# Design review: a minibinder against a YCII-related domain-containing protein

A tryptophan set in an alanine-rich helix is the most distinctive residue of the surface considered here. It belongs to the target, a YCII-related domain-containing protein, whose sequence below may represent a single domain.

Target sequence: MQYMLIFRETDTEFGLRDDPAKAPAYWASWMAYVGALNQAGIVVSGAGLQPPHTATMVRMRDGRRQVQDGPHPDTKEQLGGYFVIDVPDLDAALDWAARSPASAYGSTEVRPVLPPPTQPAG

The starting design is a 66-residue minibinder: NNYYIKPLTDEEQEKIAKKAKKEFGDKAFGVFKAEEDGKDAIVVVVREGPQEFKIYVYDYKEYMNN

The two are predicted to dock like this:
Amino acid sequence: MQYMLIFRETDTEFGLRDDPAKAPAYWASWMAYVGALNQAGIVVSGAGLQPPHTATMVRMRDGRRQVQDGPHPDTKEQLGGYFVIDVPDLDAALDWAARSPASAYGSTEVRPVLPPPTQPAG
Amino acid sequence: NNYYIKPLTDEEQEKIAKKAKKEFGDKAFGVFKAEEDGKDAIVVVVREGPQEFKIYVYDYKEYMNN
Repeated sequence: MQYMLIFRETDTEFGLRDDPAKAPAYWASWMAYVGALNQAGIVVSGAGLQPPHTATMVRMRDGRRQVQDGPHPDTKEQLGGYFVIDVPDLDAALDWAARSPASAYGSTEVRPVLPPPTQPAG
Repeated sequence: NNYYIKPLTDEEQEKIAKKAKKEFGDKAFGVFKAEEDGKDAIVVVVREGPQEFKIYVYDYKEYMNN
């Protein structure tokens, strides 16, 4: 069964990425986690994302495109990256979520993935 | 085995980083603290090549006391 692991971090953790004193520990923990996921052979897809200030929001209202720079304004925990993993059940997905660095300081959301849509012939 | 990331104090990080640098030199990529089966561990990530890394796991008490 496929689950999306959605990694959310605070401004503190995003700040660690570029802190010369603390960045090595931050990236080492993520490399170890990603390495464990890959060794288990369960990764379907995934990416680490640039910090929230690089985000752009797009909405359509009354047929007009509205564009807003920056992250979603209503949360302190912002999207930092994700994986889609293929594991036997939710308990397995939750175990992997608990191991992520995001869970230590922010959160990891686990969401079941919808099956791919079927395209009927003709 | 399941590892859970734990925070490092600034003092812990400084000591661990120095020990890892002494042992692995410029190959020491970074270090972090984790918990496995209720026991604290130190994890050292070592860069063996451009995209090649090796992970060493040490018991926290032994690592910090030596």

All structures and binding outcomes here are computational predictions, not experimental measurements. Each round makes one replacement in the binder and compares the variant with the current lead, meaning the best design up to that point.

## Round 1: Phe32Trp

With Phe32Trp, the binder is expected to bind less tightly than the starting design. The replacement enlarges an aromatic side chain on the binder's second strand. Neither version can be placed reliably on the target, so contacts cannot explain the decline. The starting design remains the current lead.

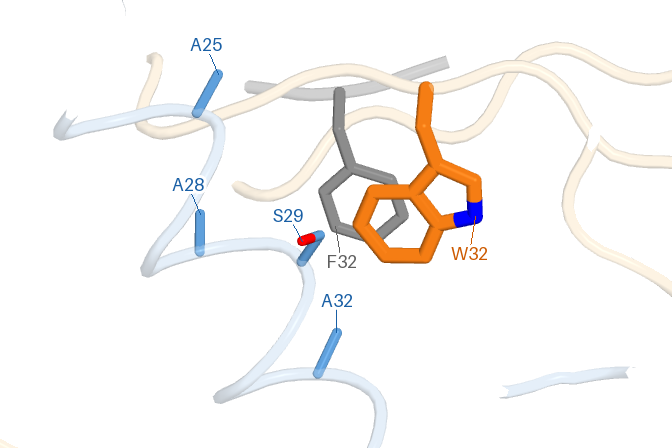
Phe32Trp near target Ala25, Ala28, Ser29 and Ala32, with the old side chain in gray, the new one in orange and target residues in blue. Only one of the repeated predictions is pictured each time, with dashes for its possible hydrogen bonds; the discussion ignores those that don't recur across predictions.

## Round 2: Tyr4Gln

Tyr4Gln brings essentially no predicted change from the current lead. On the first strand, an aromatic ring gives way to a flexible amide, and the binder's placement is uncertain both before and after. A tie between poorly defined complexes says little about what the position prefers. Tyrosine stays.

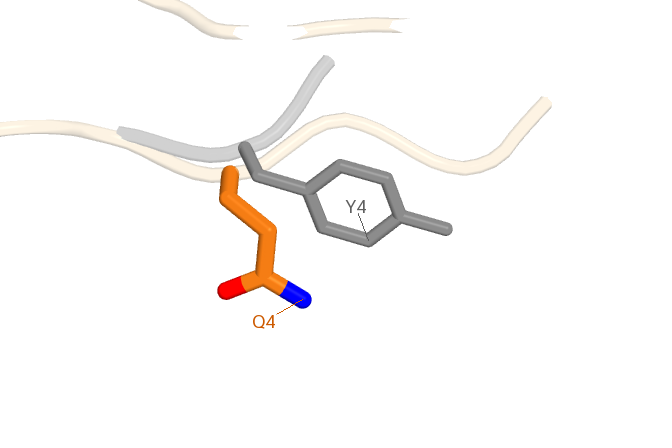
Tyr4Gln, with the earlier binder overlaid on the new pose and no target residue near enough to draw.

## Round 3: Gln13Asp

Gln13Asp is predicted to leave the binder about as potent at binding as the current lead. With glutamine at this first-helix position there is no dependable pose, while the aspartate just brushes target Gln39. So marginal a contact apparently adds little, and the replacement is not kept.

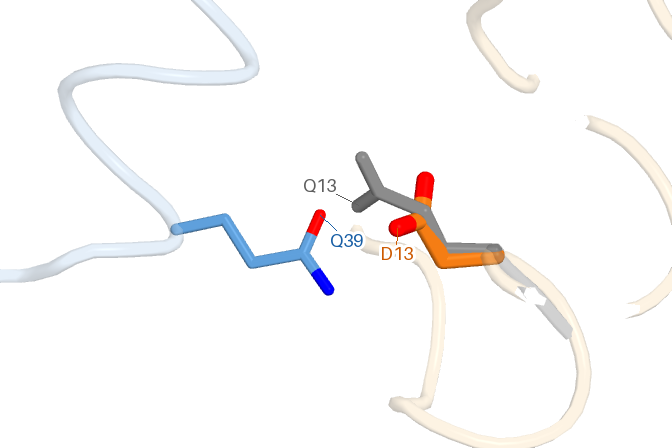
Gln13Asp near target Gln39, with the earlier binder overlaid on the new pose.

## Round 4: Lys22Glu

The Lys22Glu variant's computed affinity probably stays level with the current lead. This reverses a charge on the binder's first helix. The lysine version has no settled placement, and the glutamate finds no consistent partner on the target, which may be why the reversal matters so little. Lysine is retained.

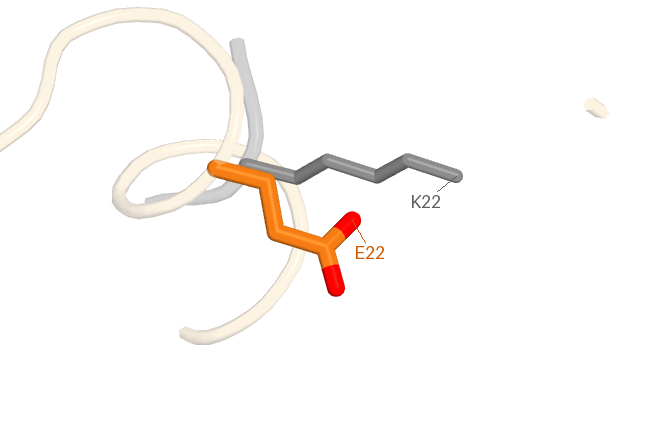
The binder's Lys22Glu replacement, with no target residue within drawing range.

## Round 5: Val31Ala

The predicted consequence of Val31Ala is greatly strengthened binding. With valine on the second strand, the binder has no reliable placement; with alanine, this position sits in glancing contact with target Pro24, Ala25 and Ala28.

Those contacts seem too light to supply the gain themselves. A likelier reading is that branched valine obstructs the fit, whereas a lone methyl group lets the strand approach the target helix. The Val31Ala variant becomes the current lead.

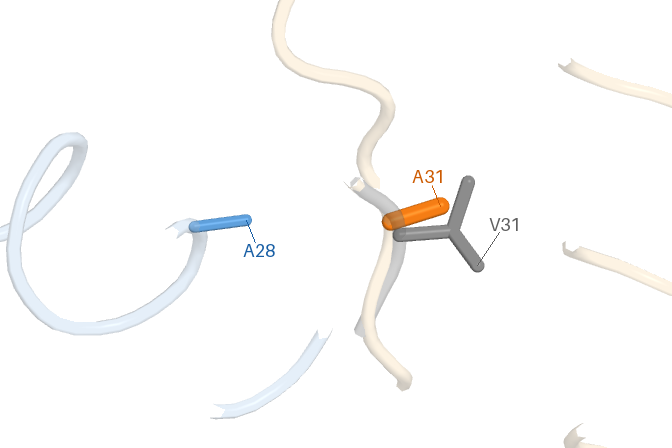
Val31Ala beside target Ala28.

## Round 6: Phe32Glu

With Phe32Glu, the binder is expected to bind far less tightly. In the current lead, the phenyl ring rests against target Ala28, Ser29 and Ala32, whose small side chains leave room for a broad, flat group. With glutamate, the complex is no longer well defined. A carboxylate is probably a poor cover for this largely nonpolar patch, and phenylalanine stays.

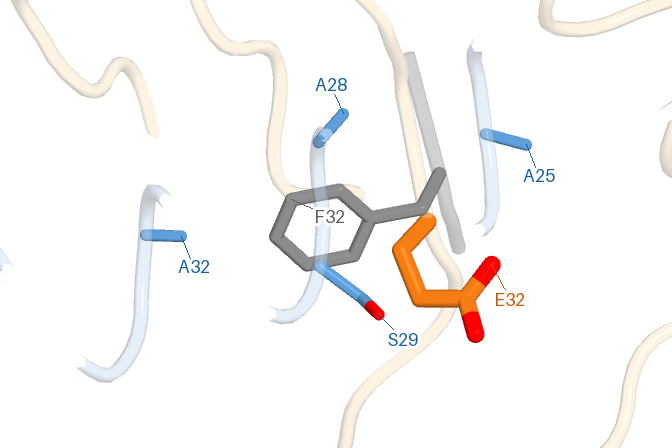
Phe32Glu with target Ala25, Ala28, Ser29 and Ala32.

## Round 7: Asn2Gln

Asn2Gln registers as a large predicted regression from the current lead. Binder Asn2, in the N-terminal loop, lies against target Arg99 and hydrogen-bonds to it; the glutamine variant cannot be placed with confidence. Both residues carry an amide, so the extra methylene may put that group at the wrong distance. Asparagine is kept.

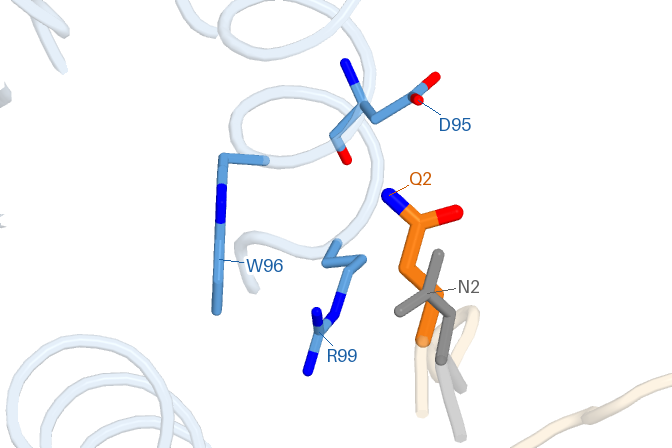
Asn2Gln overlaid on the earlier design's pose, near target Asp95, Trp96 and Arg99.

## Round 8: Ile5Phe

Ile5Phe is modelled as making the binder far less potent at binding than the current lead. The first-strand isoleucine nestles against target Pro101 and Ala104. Phenylalanine keeps Pro101, loses Ala104 and reaches target Ser29, Tyr33, Arg99 and Ser100.

Touching more of the target need not mean fitting it better. The rigid ring may crowd the space between the target's helices, though the contacts alone do not establish this. Isoleucine remains.

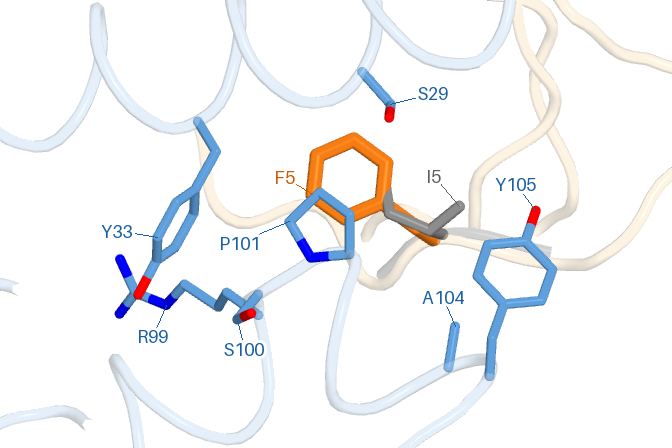
Ile5Phe among target Ser29, Tyr33, Arg99, Ser100, Pro101, Ala104 and Tyr105.

## Round 9: Asp10Pro

The Asp10Pro variant's predicted affinity sinks far below the current lead. Binder Asp10 forms a salt bridge with target Lys22, whereas the proline variant has no trustworthy pose. Proline removes the charge and also constrains the backbone of the first helix, and this round cannot separate those effects. The replacement is dropped.

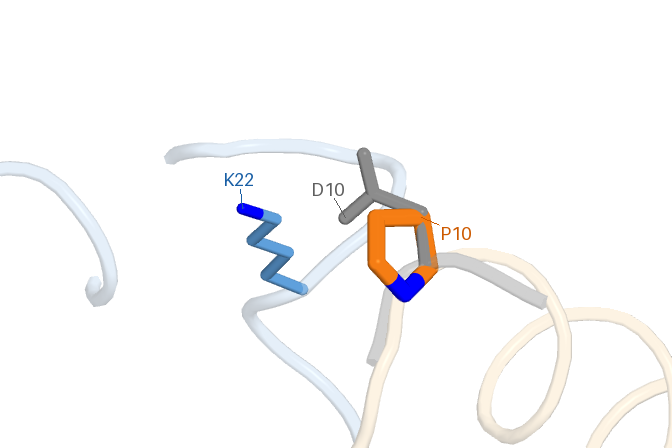
Asp10Pro overlaid on the earlier design's pose, beside target Lys22.

## Round 10: Lys6Glu

The computed consequence of Lys6Glu is sharply weakened binding. The first-strand lysine only grazes target Tyr105. Glutamate holds no steady contact, and the binder adopts another pose. Losing so faint a contact hardly explains the decline, although the charge reversal could alter which orientation is preferred. The current lead is unchanged.

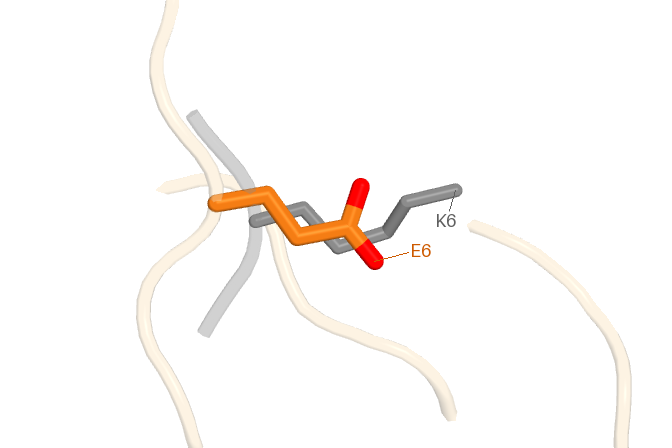
Lys6Glu, with the earlier binder superposed on the new pose and no target residue close enough to show.

## Round 11: Gly30Ile

With Gly30Ile, much looser binding is expected. The second-strand glycine lies just within reach of target Pro24 and Ala28, and with isoleucine the placement becomes uncertain. As at neighboring binder position 31, a branched side chain plausibly gets in the way where strand and helix come close. Glycine's backbone flexibility may matter too, and it is retained.

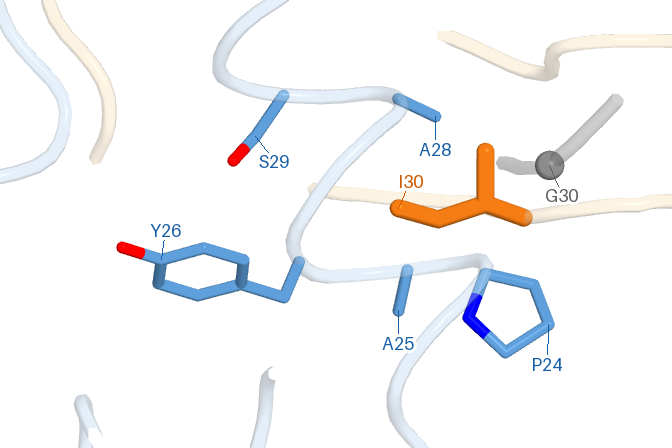
Gly30Ile with target Pro24, Ala25, Tyr26, Ala28 and Ser29.

## Round 12: Tyr3Gln

Tyr3Gln is a predicted step back from the current lead. The loop tyrosine makes only light contact with target Arg99; glutamine has no lasting partner, and the binder sits differently. The ring may help organize the binder's N-terminal segment more than it grips the target. Glutamine is not carried forward.

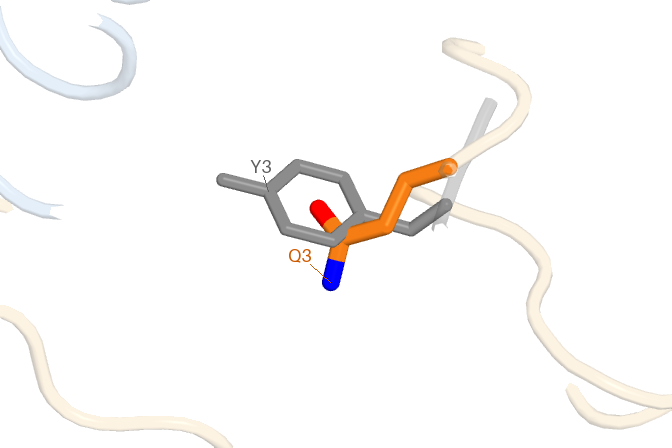
Tyr3Gln, with the earlier binder laid over the new pose and no target residue in drawing range.

## Round 13: Phe32Leu

Phe32Leu is predicted to render the binder much less potent at binding than the current lead. The ring's packing against target Ala28, Ser29 and Ala32 gives way to a poorly defined complex.

Leucine is nonpolar, so hydrophobicity alone seems insufficient. Since glutamate also loses, as does tryptophan in the starting background, the position appears to prefer a flat ring of phenylalanine's size. Binder Phe32 stays.

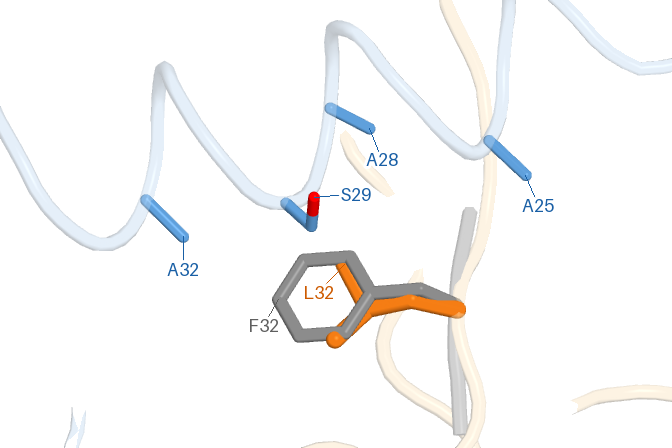
Phe32Leu alongside target Ala25, Ala28, Ser29 and Ala32.

## Round 14: Pro7Leu

The Pro7Leu variant's modelled affinity falls far below the current lead. Binder Pro7 lies against target Tyr105, while the leucine variant finds no dependable placement. Proline rings often pack well against aromatic side chains, and they also stiffen loops. Leucine may forfeit both advantages, and it is set aside.

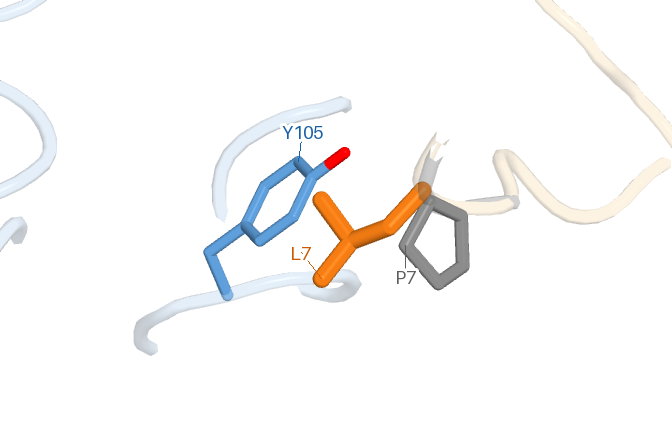
Pro7Leu superposed on the earlier design's pose, next to target Tyr105.

## Round 15: Asp10Asn

The expected consequence of Asp10Asn is greatly weakened binding. Asparagine still reaches target Lys22, but through a hydrogen bond in place of the salt bridge. Because it keeps nearly the same shape, this is a cleaner test than proline, and together they suggest that the negative charge matters. Aspartate is kept.

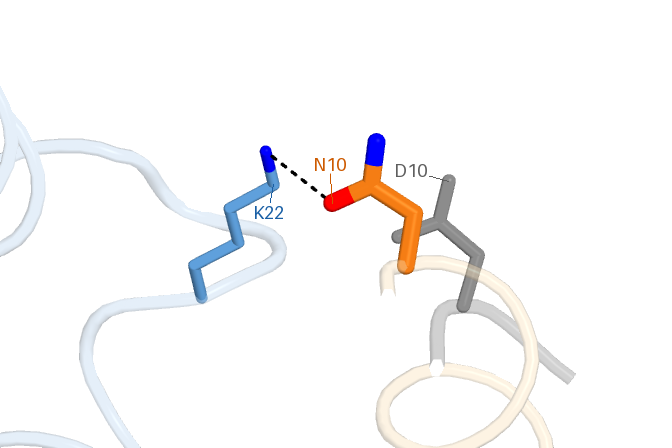
Asp10Asn beside target Lys22.

## Round 16: Tyr4Glu

With Tyr4Glu, the binder is expected to hold the target far less tightly. The tyrosine leans on target Ala98 and Arg99; glutamate makes no stable contact, and the pose changes. A nearby arginine evidently does not guarantee a salt bridge, and the ring's packing surface is probably more useful.

Glutamine is tolerated here in round 2, but that background may have had no settled interface to lose. Tyrosine remains.

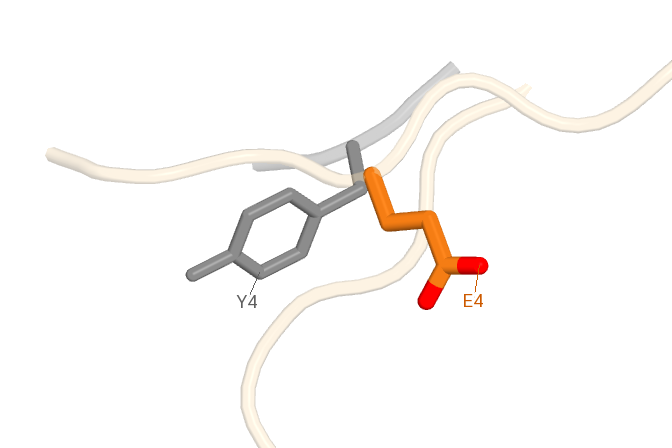
Tyr4Glu, with the earlier binder overlaid on the new pose and no target residue near enough to appear.

## Round 17: Tyr3Phe

Tyr3Phe registers as a predicted improvement on the current lead. Both rings merely brush target Arg99, so the contacts do not explain the benefit of removing the hydroxyl. Taken with the glutamine result, it suggests a preference for a nonpolar aromatic side chain in this loop. The current lead is now Val31Ala+Tyr3Phe.

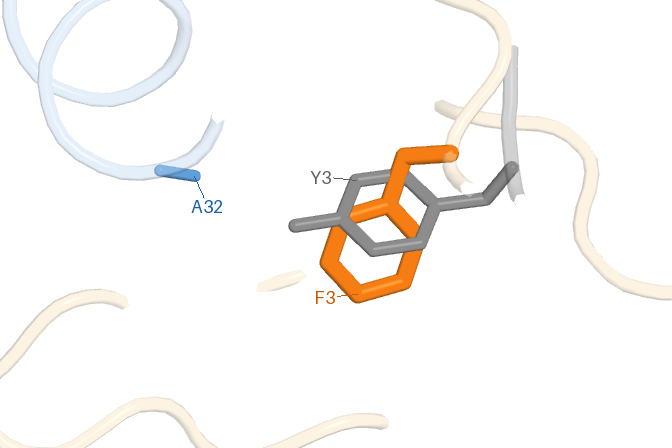
Tyr3Phe shown with target Ala32.

## Round 18: Ile55Glu

Ile55Glu is predicted to make the binder more potent at binding than the current lead. The fourth-strand isoleucine presses against target Ala32, which glutamate only skims. Elsewhere, binder Asn1 gains a hydrogen bond to the backbone of target Ala32, and binder Ile5 gains packing against target Ser100. Binder Asn2 loses its packing against target Arg99 but keeps the hydrogen bond.

The benefit may therefore come from a small resettling of the interface, since the new carboxylate forms no salt bridge with the target. The replacement is kept.

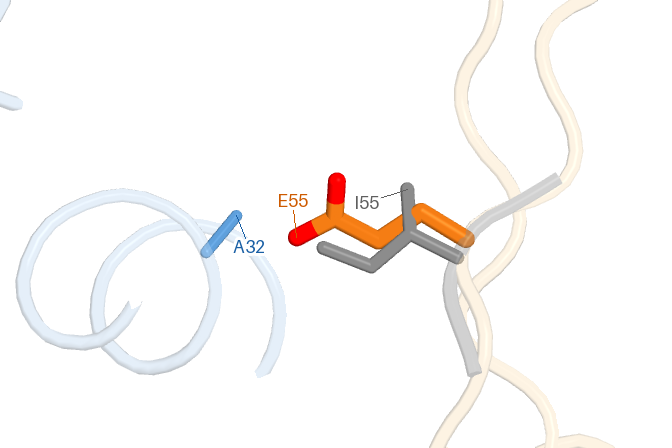
Ile55Glu near target Ala32.

## The resulting design

The best design overall is Tyr3Phe+Val31Ala+Ile55Glu. It is predicted to bind far better than the start, and its interface is modelled with confidence.

Final sequence: NNFYIKPLTDEEQEKIAKKAKKEFGDKAFGAFKAEEDGKDAIVVVVREGPQEFKEYVYDYKEYMNN

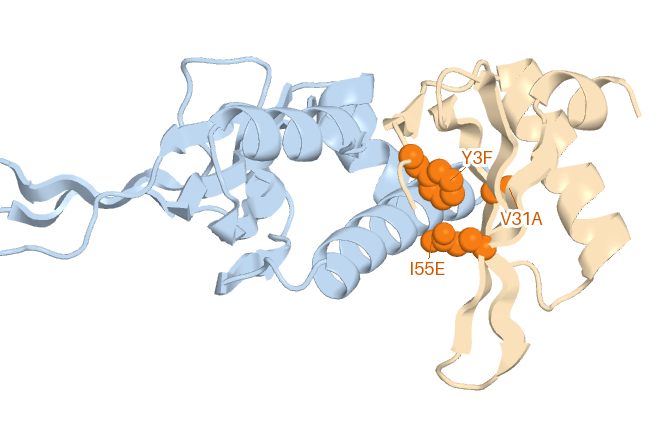
The whole final complex, with the target in pale blue, the binder in pale orange and side chains that differ from the start as orange spheres.

## What this target wants from a binder

Along the target's alanine-rich helix, the predictions favor small residues flanked by aromatic ones. Binder Gly30 and Ala31 appear to allow a close approach, while binder Phe32 covers target Ala28, Ser29 and Ala32. Binder Phe29 lies against target Trp27, Ala28 and Met31, supported by binder Val45 at Ala28 and binder Phe53 at Met31, though these binder positions are untested.

On the target's stretch from Asp95 to Tyr105, the predictions favor closely matched shapes. Binder Asn2 offers a short amide to target Arg99, and binder Tyr4 rests on target Ala98 and Arg99 while hydrogen-bonding to Asp95. Binder Ile5 fits its branched side chain among target Ser29, Ser100, Pro101 and Ala104, and binder Pro7 meets target Ala104 and Tyr105.

Around these patches, the models favor a negative charge at binder position 10, facing target Lys22. Binder Gln13 also lies against that lysine and hydrogen-bonds to the backbone of target Ala21, as binder Asn1 does to that of target Ala32. Binder Phe3, Lys6 and Glu55 are preferred over the alternatives tried despite little direct contact.

The predictions argue against branched bulk at binder positions 30 and 31, a phenyl ring at 5, a longer amide at 2, a neutral residue at 10 and glutamate at 4 or 6. They also favor keeping the rings of binder Pro7 and Phe32, for which even nonpolar leucine is a poor substitute.